Designing a minibinder for a GH25 family lysozyme

The surface this binder is to cover lies on a GH25 family lysozyme from Megasphaera vaginalis. It takes in strands from both ends of the target sequence, a nearby helix and several loops, and it mixes hydrophobic side chains with charged ones. All structures and outcomes here come from computation, and nothing has been measured.

Target: GAIDAGIKVGVYHFFGATNPGDARLEAEQFISLYKSLVTEGITDDVGIWLDVEGEPGQVLTGVDMQTLTDSVSAFIVKCNEAGINIGIYANYDWLENHIDVSQLADYVCFWLSELDDKPCWKYEHPEKNVSLWQYSFSGNVGGIDVDLDVMF

Starting binder, 70 residues: MSDEELRERVEELRPEAEEIARRLQEEFERLGYGDYVINVSLTVVVERDDGMPKPVIIIRARRRRRRRRR

Structure prediction before any mutation:
């Protein structure tokens, strides 16, 4: 069965490309996935999100800022050419120090991960569209462990 | 929505969302995209304007972890 009305759905892709060429190929694969989701009747009520993150030893951690920015931009532009507007999910550090967000297209929205009492990055960048804020990984709702977010 | 109502809605929808993710995984494998794992996750969103918690289902596509070479 289909997901019932009243439940909002988001789509999330873990970014793994370390250069723009690989990013465009990865985007082609994501676009194919997204078209399959649409065929299955899945909506993207809370948006479509490119997850840009890295811990020590993970693939993106060693990519310099300009190369990462070019790669993220290449993915986003490829999606846009296919009619898919994808935003960026990332934490404060990555948005400040790993991606040069000033080079990204104006239509890009942000899902901010900032585990704090307020979304400082949103206030520091009022020209950017922050539509979601993940403020906790440790929520408990009805005995289920969940992330906690605010939608603006 | 009370916490009990939220939990009930989440539990009602989880099996259907997981089945959709499973079918998409099978389709991706058939098309030669088996490098991806498709998962369902849950998050709770509080809309600023009304403050009501809402469940959200996130369908995630992720490339498989690569083995270390050494």

The binder has a long helix followed by two strands, and at the outset it has no reliable placement on the target. Every substitution is in the binder, and each variant is compared with the baseline, the best design up to that point.

Should I prioritize E47R when choosing which binders to make?

Result: No particular reason; predicted binding is about the same. This reverses a charge on the binder's first strand, but neither version docks convincingly, so there are no contacts to compare. Glu47 stays.

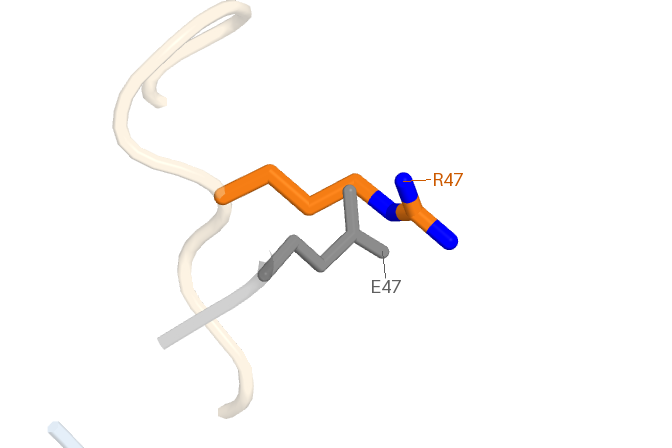
E47R with the old binder laid onto the new pose, the old side chain gray and the new one orange; target residues, blue in these close-ups, are too distant to be drawn here. Throughout, dashed lines are the polar contacts of just the one model drawn; some don't hold up in repeat predictions, and the text doesn't count them.

How does Y36W alter the way the binder recognises the target?

Result: Predicted recognition improves. With Tyr36 on its first strand the binder had no settled position. Trp36 now rests against the target's His13, Glu26, Gln29 and Phe30 and hydrogen-bonds to Gln29. The larger ring plausibly anchors the binder by filling this partly aromatic, partly polar patch. This variant becomes the baseline.

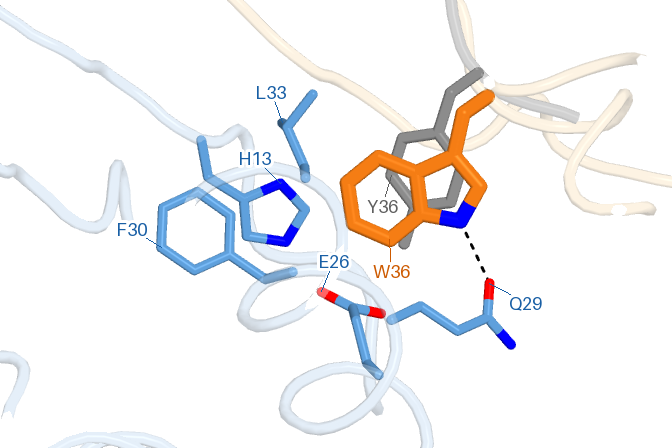
Y36W with target residues His13, Glu26, Gln29, Phe30 and Leu33.

Is the effect of I59L on interface affinity enhancing, neutral or detrimental?

Result: Detrimental, by prediction. Ile59, on the binder's second strand, makes backbone hydrogen bonds with the target's Gly10 and Tyr12, and with leucine the docking becomes uncertain. Isoleucine branches next to the backbone and favors strands more than leucine does, which may matter for this pairing. Ile59 is kept.

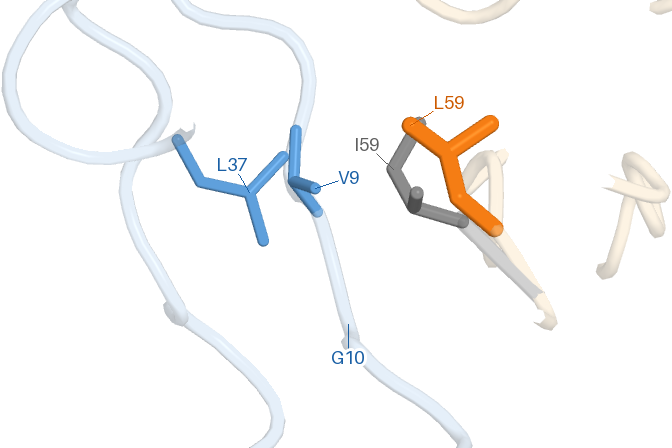
I59L laid onto the earlier design's pose, with target residues Val9, Gly10 and Leu37.

Does the V46P+V56A variant bind more tightly than the baseline?

Result: No; predicted binding is weaker. The binder's Val46 pairs its backbone with the target's Asp149 and Met151, while its Val56 lies against the target's Lys8, Val9 and Val46. The variant has no dependable placement. Proline lacks the backbone NH used in strand pairing and alanine offers less hydrophobic surface, so either could be responsible. Both valines stay.

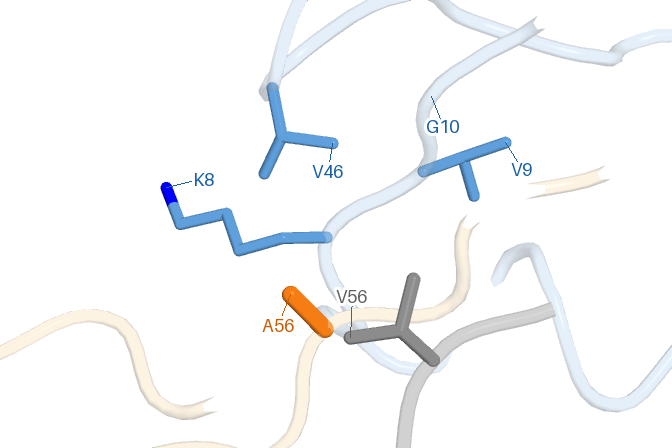
V56A with target residues Lys8, Val9, Gly10 and Val46.

Can you tell me if E16K+R60T compromises binding?

Result: Yes, predicted binding is compromised. On the binder's helix, Glu16 touches the target's Ala2 and hydrogen-bonds to its backbone, whereas Lys16 forms a salt bridge with the target's Asp4. On the second strand, Thr60 touches the target's Tyr12 as Arg60 did. The contacts give no clear cause, but a new salt bridge evidently does not guarantee a gain. The baseline stands.

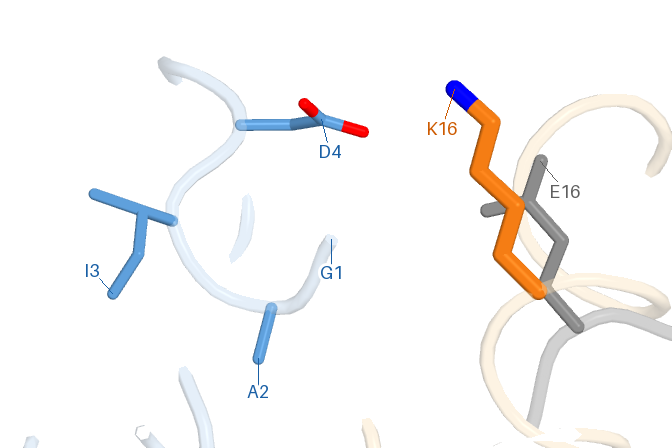
E16K with target residues Gly1, Ala2, Ile3 and Asp4.

After E16L+W36H, does binding to the target go down?

Result: Yes, predicted binding drops sharply. The binder can no longer be placed reliably, leaving neither Glu16's bond to the target's Ala2 nor Trp36's contacts around Gln29 and Phe30. Histidine, like the original tyrosine, may be too small for that patch, though Leu16 could share the blame. Neither is adopted.

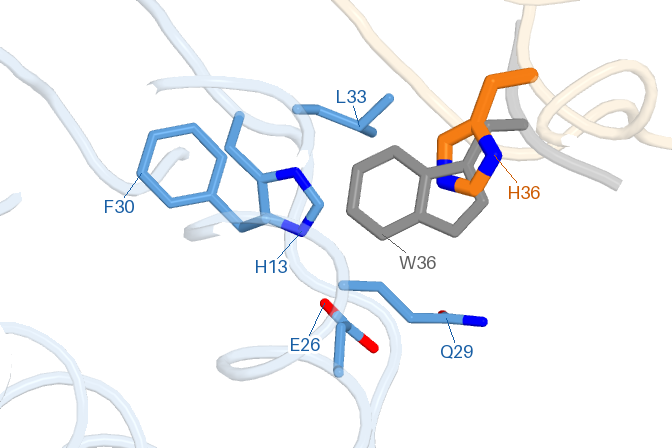
W36H with target residues His13, Glu26, Gln29, Phe30 and Leu33.

Should I prioritize E11R+L31I?

Result: Yes; predicted binding rises greatly. Both positions are on the binder's helix, and neither had a lasting contact. Arg11 now reaches the target's Gly142 and hydrogen-bonds to its backbone, while Ile31 only grazes the target's Ser36.

The helix appears to reseat. Binder residues Val10, Arg14 and Phe28 gain the target's Val141, Ile144 and Leu37 respectively, while Arg7, Leu24 and Phe28 give up Ile144, Ser36 and Ser32. Arginine's long reach makes it the likelier contributor, but the two substitutions are not separated. Both enter the baseline.

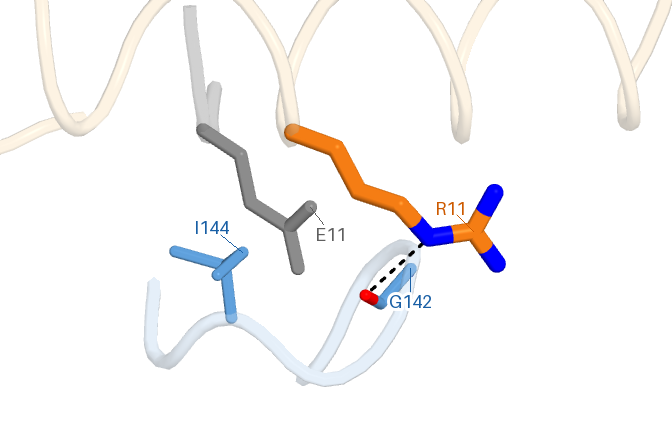
E11R with target residues Gly142 and Ile144.

How does R11M+L13A alter recognition of the target?

Result: Predicted recognition worsens greatly. Met11 lies against the target's Ile144 but has no side-chain donor to replace Arg11's bond to Gly142. Ala13, also on the helix, still touches the target's Ile7, with less bulk than leucine. The binder's Arg7 takes over the Gly142 bond, yet Val10 loses the target's Val141 and Arg14 loses Ile144, suggesting that the seating of the helix matters beyond that bond. The pair is dropped.

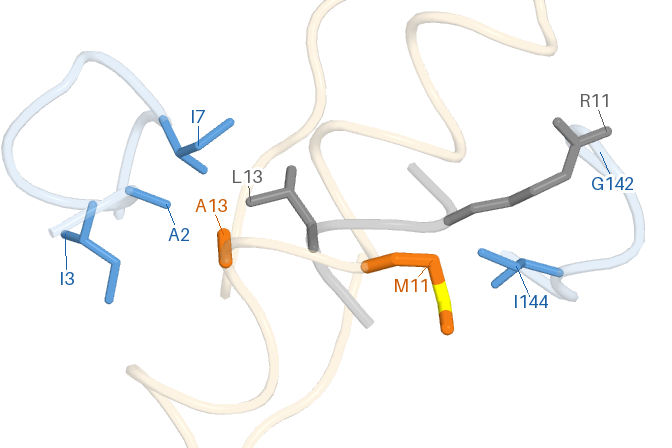
R11M+L13A with target residues Ala2, Ile3, Ile7, Gly142 and Ile144.

Would you classify E27Y+I57M as enhancing, neutral or detrimental?

Result: Neutral, as modelled. Tyr27 on the helix rests against the target's Glu40, removing a close approach of like charges. Met57 on the second strand keeps the backbone bonds to the target's Lys8 and Gly10 but loses isoleucine's contact with Ile7. A gain and a loss may cancel, or both may be minor. The baseline is unchanged.

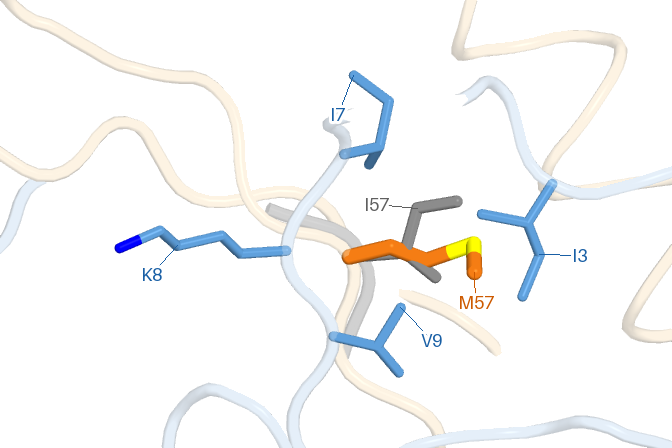
I57M with target residues Ile3, Ile7, Lys8 and Val9.

Does I57E+I58V bind more tightly than the baseline?

Result: No; predicted binding is far weaker. The binder's Ile57 touches the target's Ile7, and Ile58 sits against Gly10, Tyr12 and Trp111. The variant finds no convincing position. Glutamate brings charge to a hydrophobic contact and valine shortens its neighbour, either of which could unsettle the strand. Both isoleucines stay.

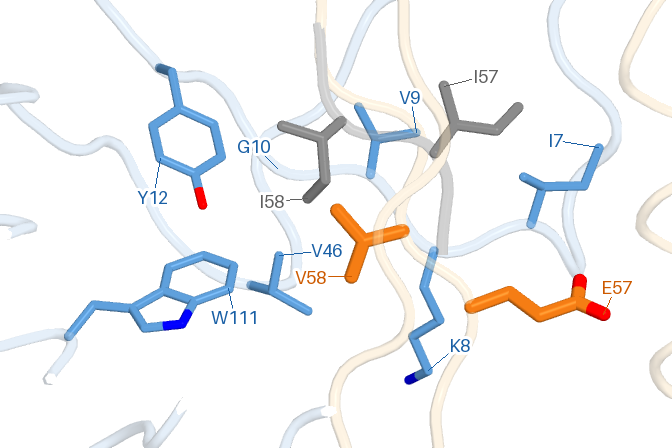
I57E+I58V laid onto the earlier design's pose, with target residues including Ile7, Gly10, Tyr12 and Trp111.

Does V10L+I58N compromise binding?

Result: Yes, severely, according to the prediction. Leu10 keeps the target's Val141 but trades Ile144 for Val146, and the adjacent Arg11 loses its hold on Gly142. Asn58 retains the target's Tyr12 but not Gly10 or Trp111. A bulkier residue may displace the helix, while a polar amide probably suits the aromatic patch poorly. Neither is kept.

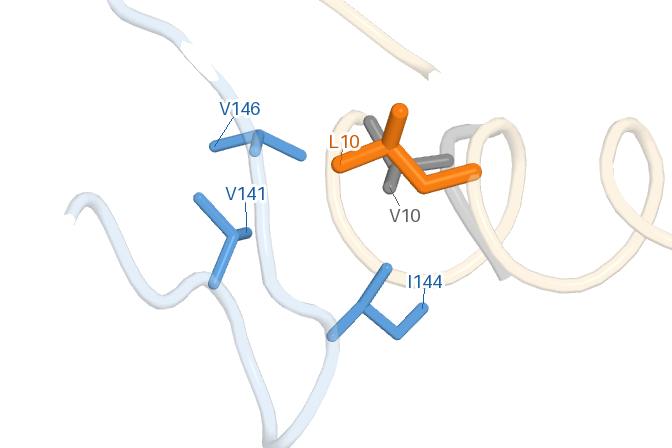
V10L with target residues Val141, Ile144 and Val146.

After V45A+I58T, does binding go down?

Result: Yes, predicted binding falls steeply. Ala45 on the first strand still touches the target's Met151 and adds Asp149, but the binder's Thr43 loses its hydrogen bonds to Asp147 and Asp149. Thr58, like asparagine, keeps only the target's Tyr12. Threonine is branched like isoleucine, so branching alone seems insufficient to reach Trp111. The baseline stands.

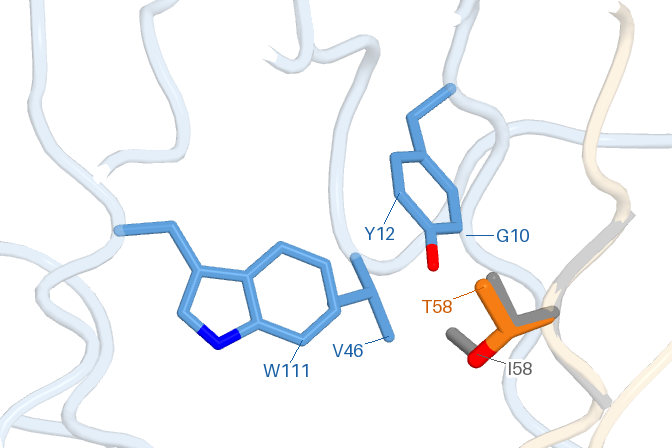
I58T with target residues Gly10, Tyr12, Val46 and Trp111.

Should I prioritize R9H+I57F?

Result: No, deprioritize it; predicted binding falls greatly. Helix position 9 has no lasting target contact with either residue. Phe57 keeps its backbone pairing and the target's Ile7, and adds Ile3. On the other strand, however, the binder's Leu42 loses its backbone pairing with the target's Asp147, and Val44 loses Val146. The ring may shift the binder, though an indirect effect of His9 is possible. Neither carries forward.

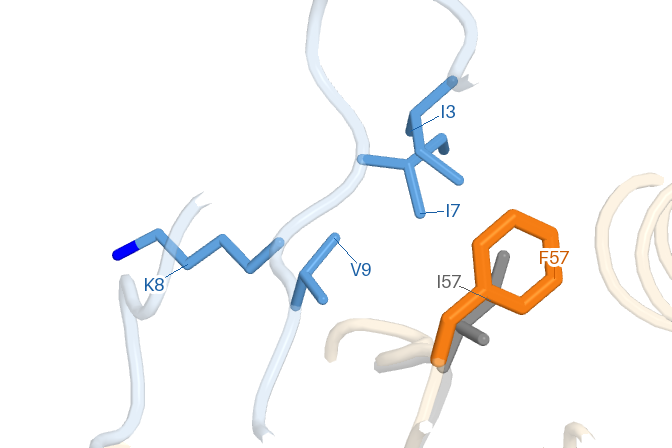
I57F with target residues Ile3, Ile7, Lys8 and Val9.

How does R11Y+R63S alter recognition?

Result: Predicted recognition is much worse. Tyr11 makes no lasting contact where Arg11 bonded to the target's Gly142. Ser63, on the second strand, skims the target's His13 and Phe14, much as Arg63 skimmed His13 and Gln29. The binder's Leu42 also loses its pairing with Asp147. Losing Arg11 is the more apparent cause, though it is not isolated. Both arginines stay.

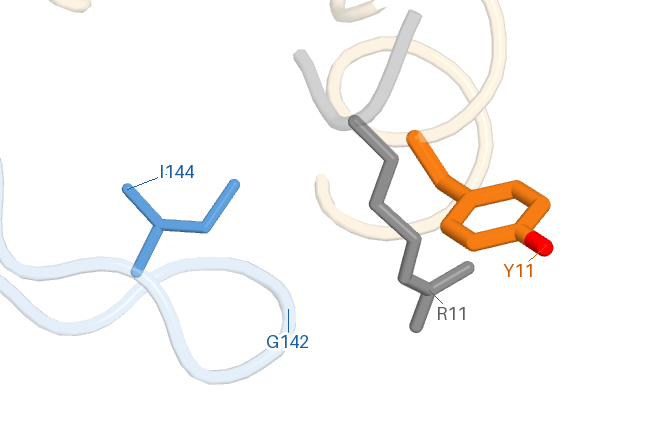
R11Y with target residues Gly142 and Ile144.

Is V10A+L42M enhancing, neutral or detrimental?

Result: Strongly detrimental, by prediction. Ala10 touches the target's Val146 instead of Val141 and Ile144. Met42 keeps the backbone pairing with Asp147 and also touches Val146. The binder's Leu6 and Arg7 leave the target's Val141, and Arg7 finds hydrogen bonds to Ser136 and Val146. Taken with Leu10, this suggests that valine's size suits the seating of the helix. The pair is dropped.

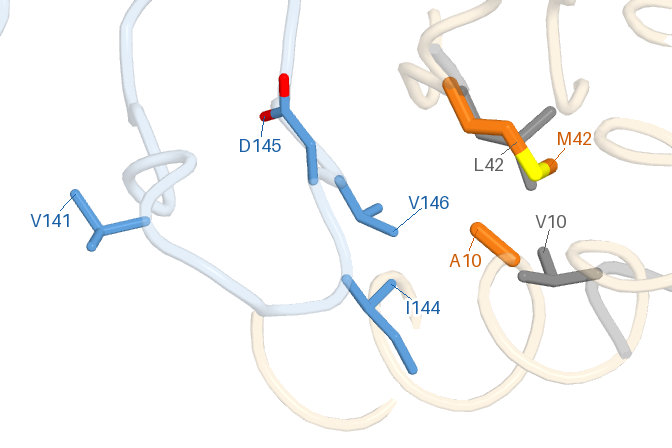
V10A+L42M with target residues Val141, Ile144, Asp145 and Val146.

Does K54E+A61I bind more tightly than the baseline?

Result: Yes, it is predicted to bind more tightly. Both positions are on the second strand. Lys54 only brushed the target's Lys8, whereas Glu54 lies against it and forms a salt bridge, replacing like charges with opposite ones. Ile61 keeps alanine's backbone bonds to the target's Tyr12, His13 and Phe14, and may stabilize the strand. Their shares of the gain are unknown, and both join the baseline.

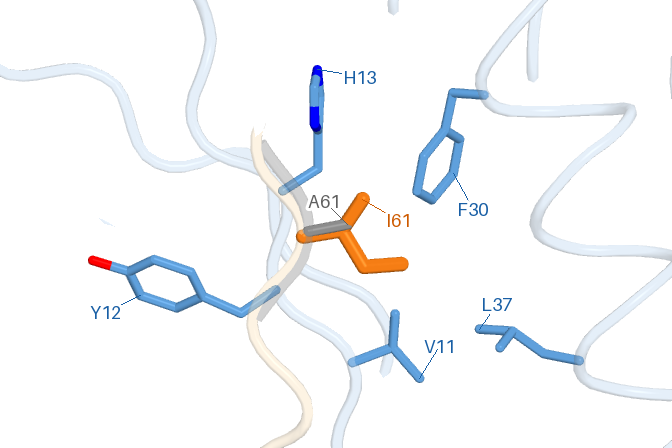
A61I with target residues Val11, Tyr12, His13, Phe30 and Leu37.

Can you tell me if I58H+I59A compromises binding?

Result: Yes, predicted binding is badly compromised. His58 keeps the target's Gly10, Tyr12 and Trp111 and adds Val46, but puts a polar ring in hydrophobic surroundings. Ala59 keeps its backbone pairing yet loses isoleucine's contacts with the target's Val9 and Ile42. Either change could explain the fall, and neither is adopted.

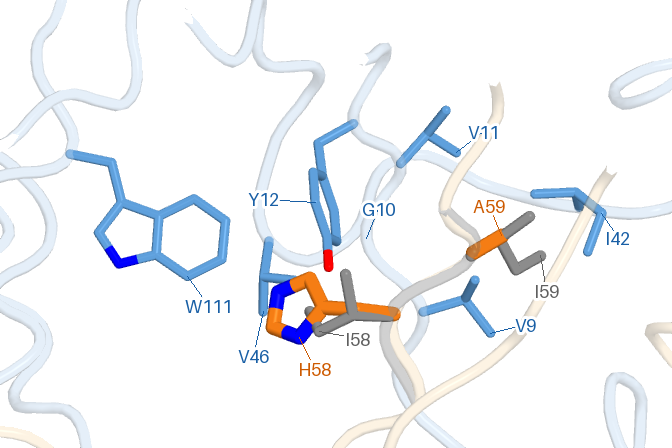
I58H+I59A with target residues including Val9, Gly10, Tyr12, Ile42 and Trp111.

The best design overall carries E11R+L31I+Y36W+K54E+A61I. Its modelled interface is well defined, and it is predicted to bind far better than the starting binder.

Final binder: MSDEELRERVRELRPEAEEIARRLQEEFERIGYGDWVINVSLTVVVERDDGMPEPVIIIRIRRRRRRRRR

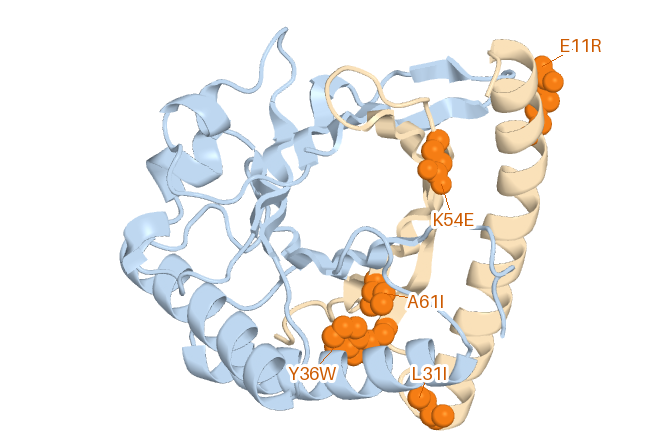
The final complex, with the target pale blue, the binder pale orange and the side chains that differ from the start as orange spheres.

What does this target want from a binder?

The predictions favor two strands that pair with the target's backbone: binder residues 42 to 48 along the target's Asp147 to Met151, and 57 to 61 along Lys8 to Phe14. They favor branched hydrophobic side chains at binder positions 56 to 59, facing the target's Ile7, Val9, Tyr12, Ile42 and Trp111, although methionine at 57 is tolerated alongside Tyr27. Tryptophan at 36, beside the target's Gln29 and Phe30, is the one gain traced to a single substitution.

On the binder's helix, they favor a compact valine at 10 against the target's Val141 and Ile144, and arginine at 11 to bond with the Gly142 backbone. An acidic residue at 54 complements the target's Lys8. Ile31 and Ile61 belong to improved variants, with no demonstrated benefit of their own.

The predictions discourage even the conservative change to leucine at 59. With less certainty, since these come from paired substitutions, they also discourage proline in a pairing strand, polar or smaller residues at 58, charge or a bulky ring at 57, resizing Val10, and replacing Arg11 or Trp36.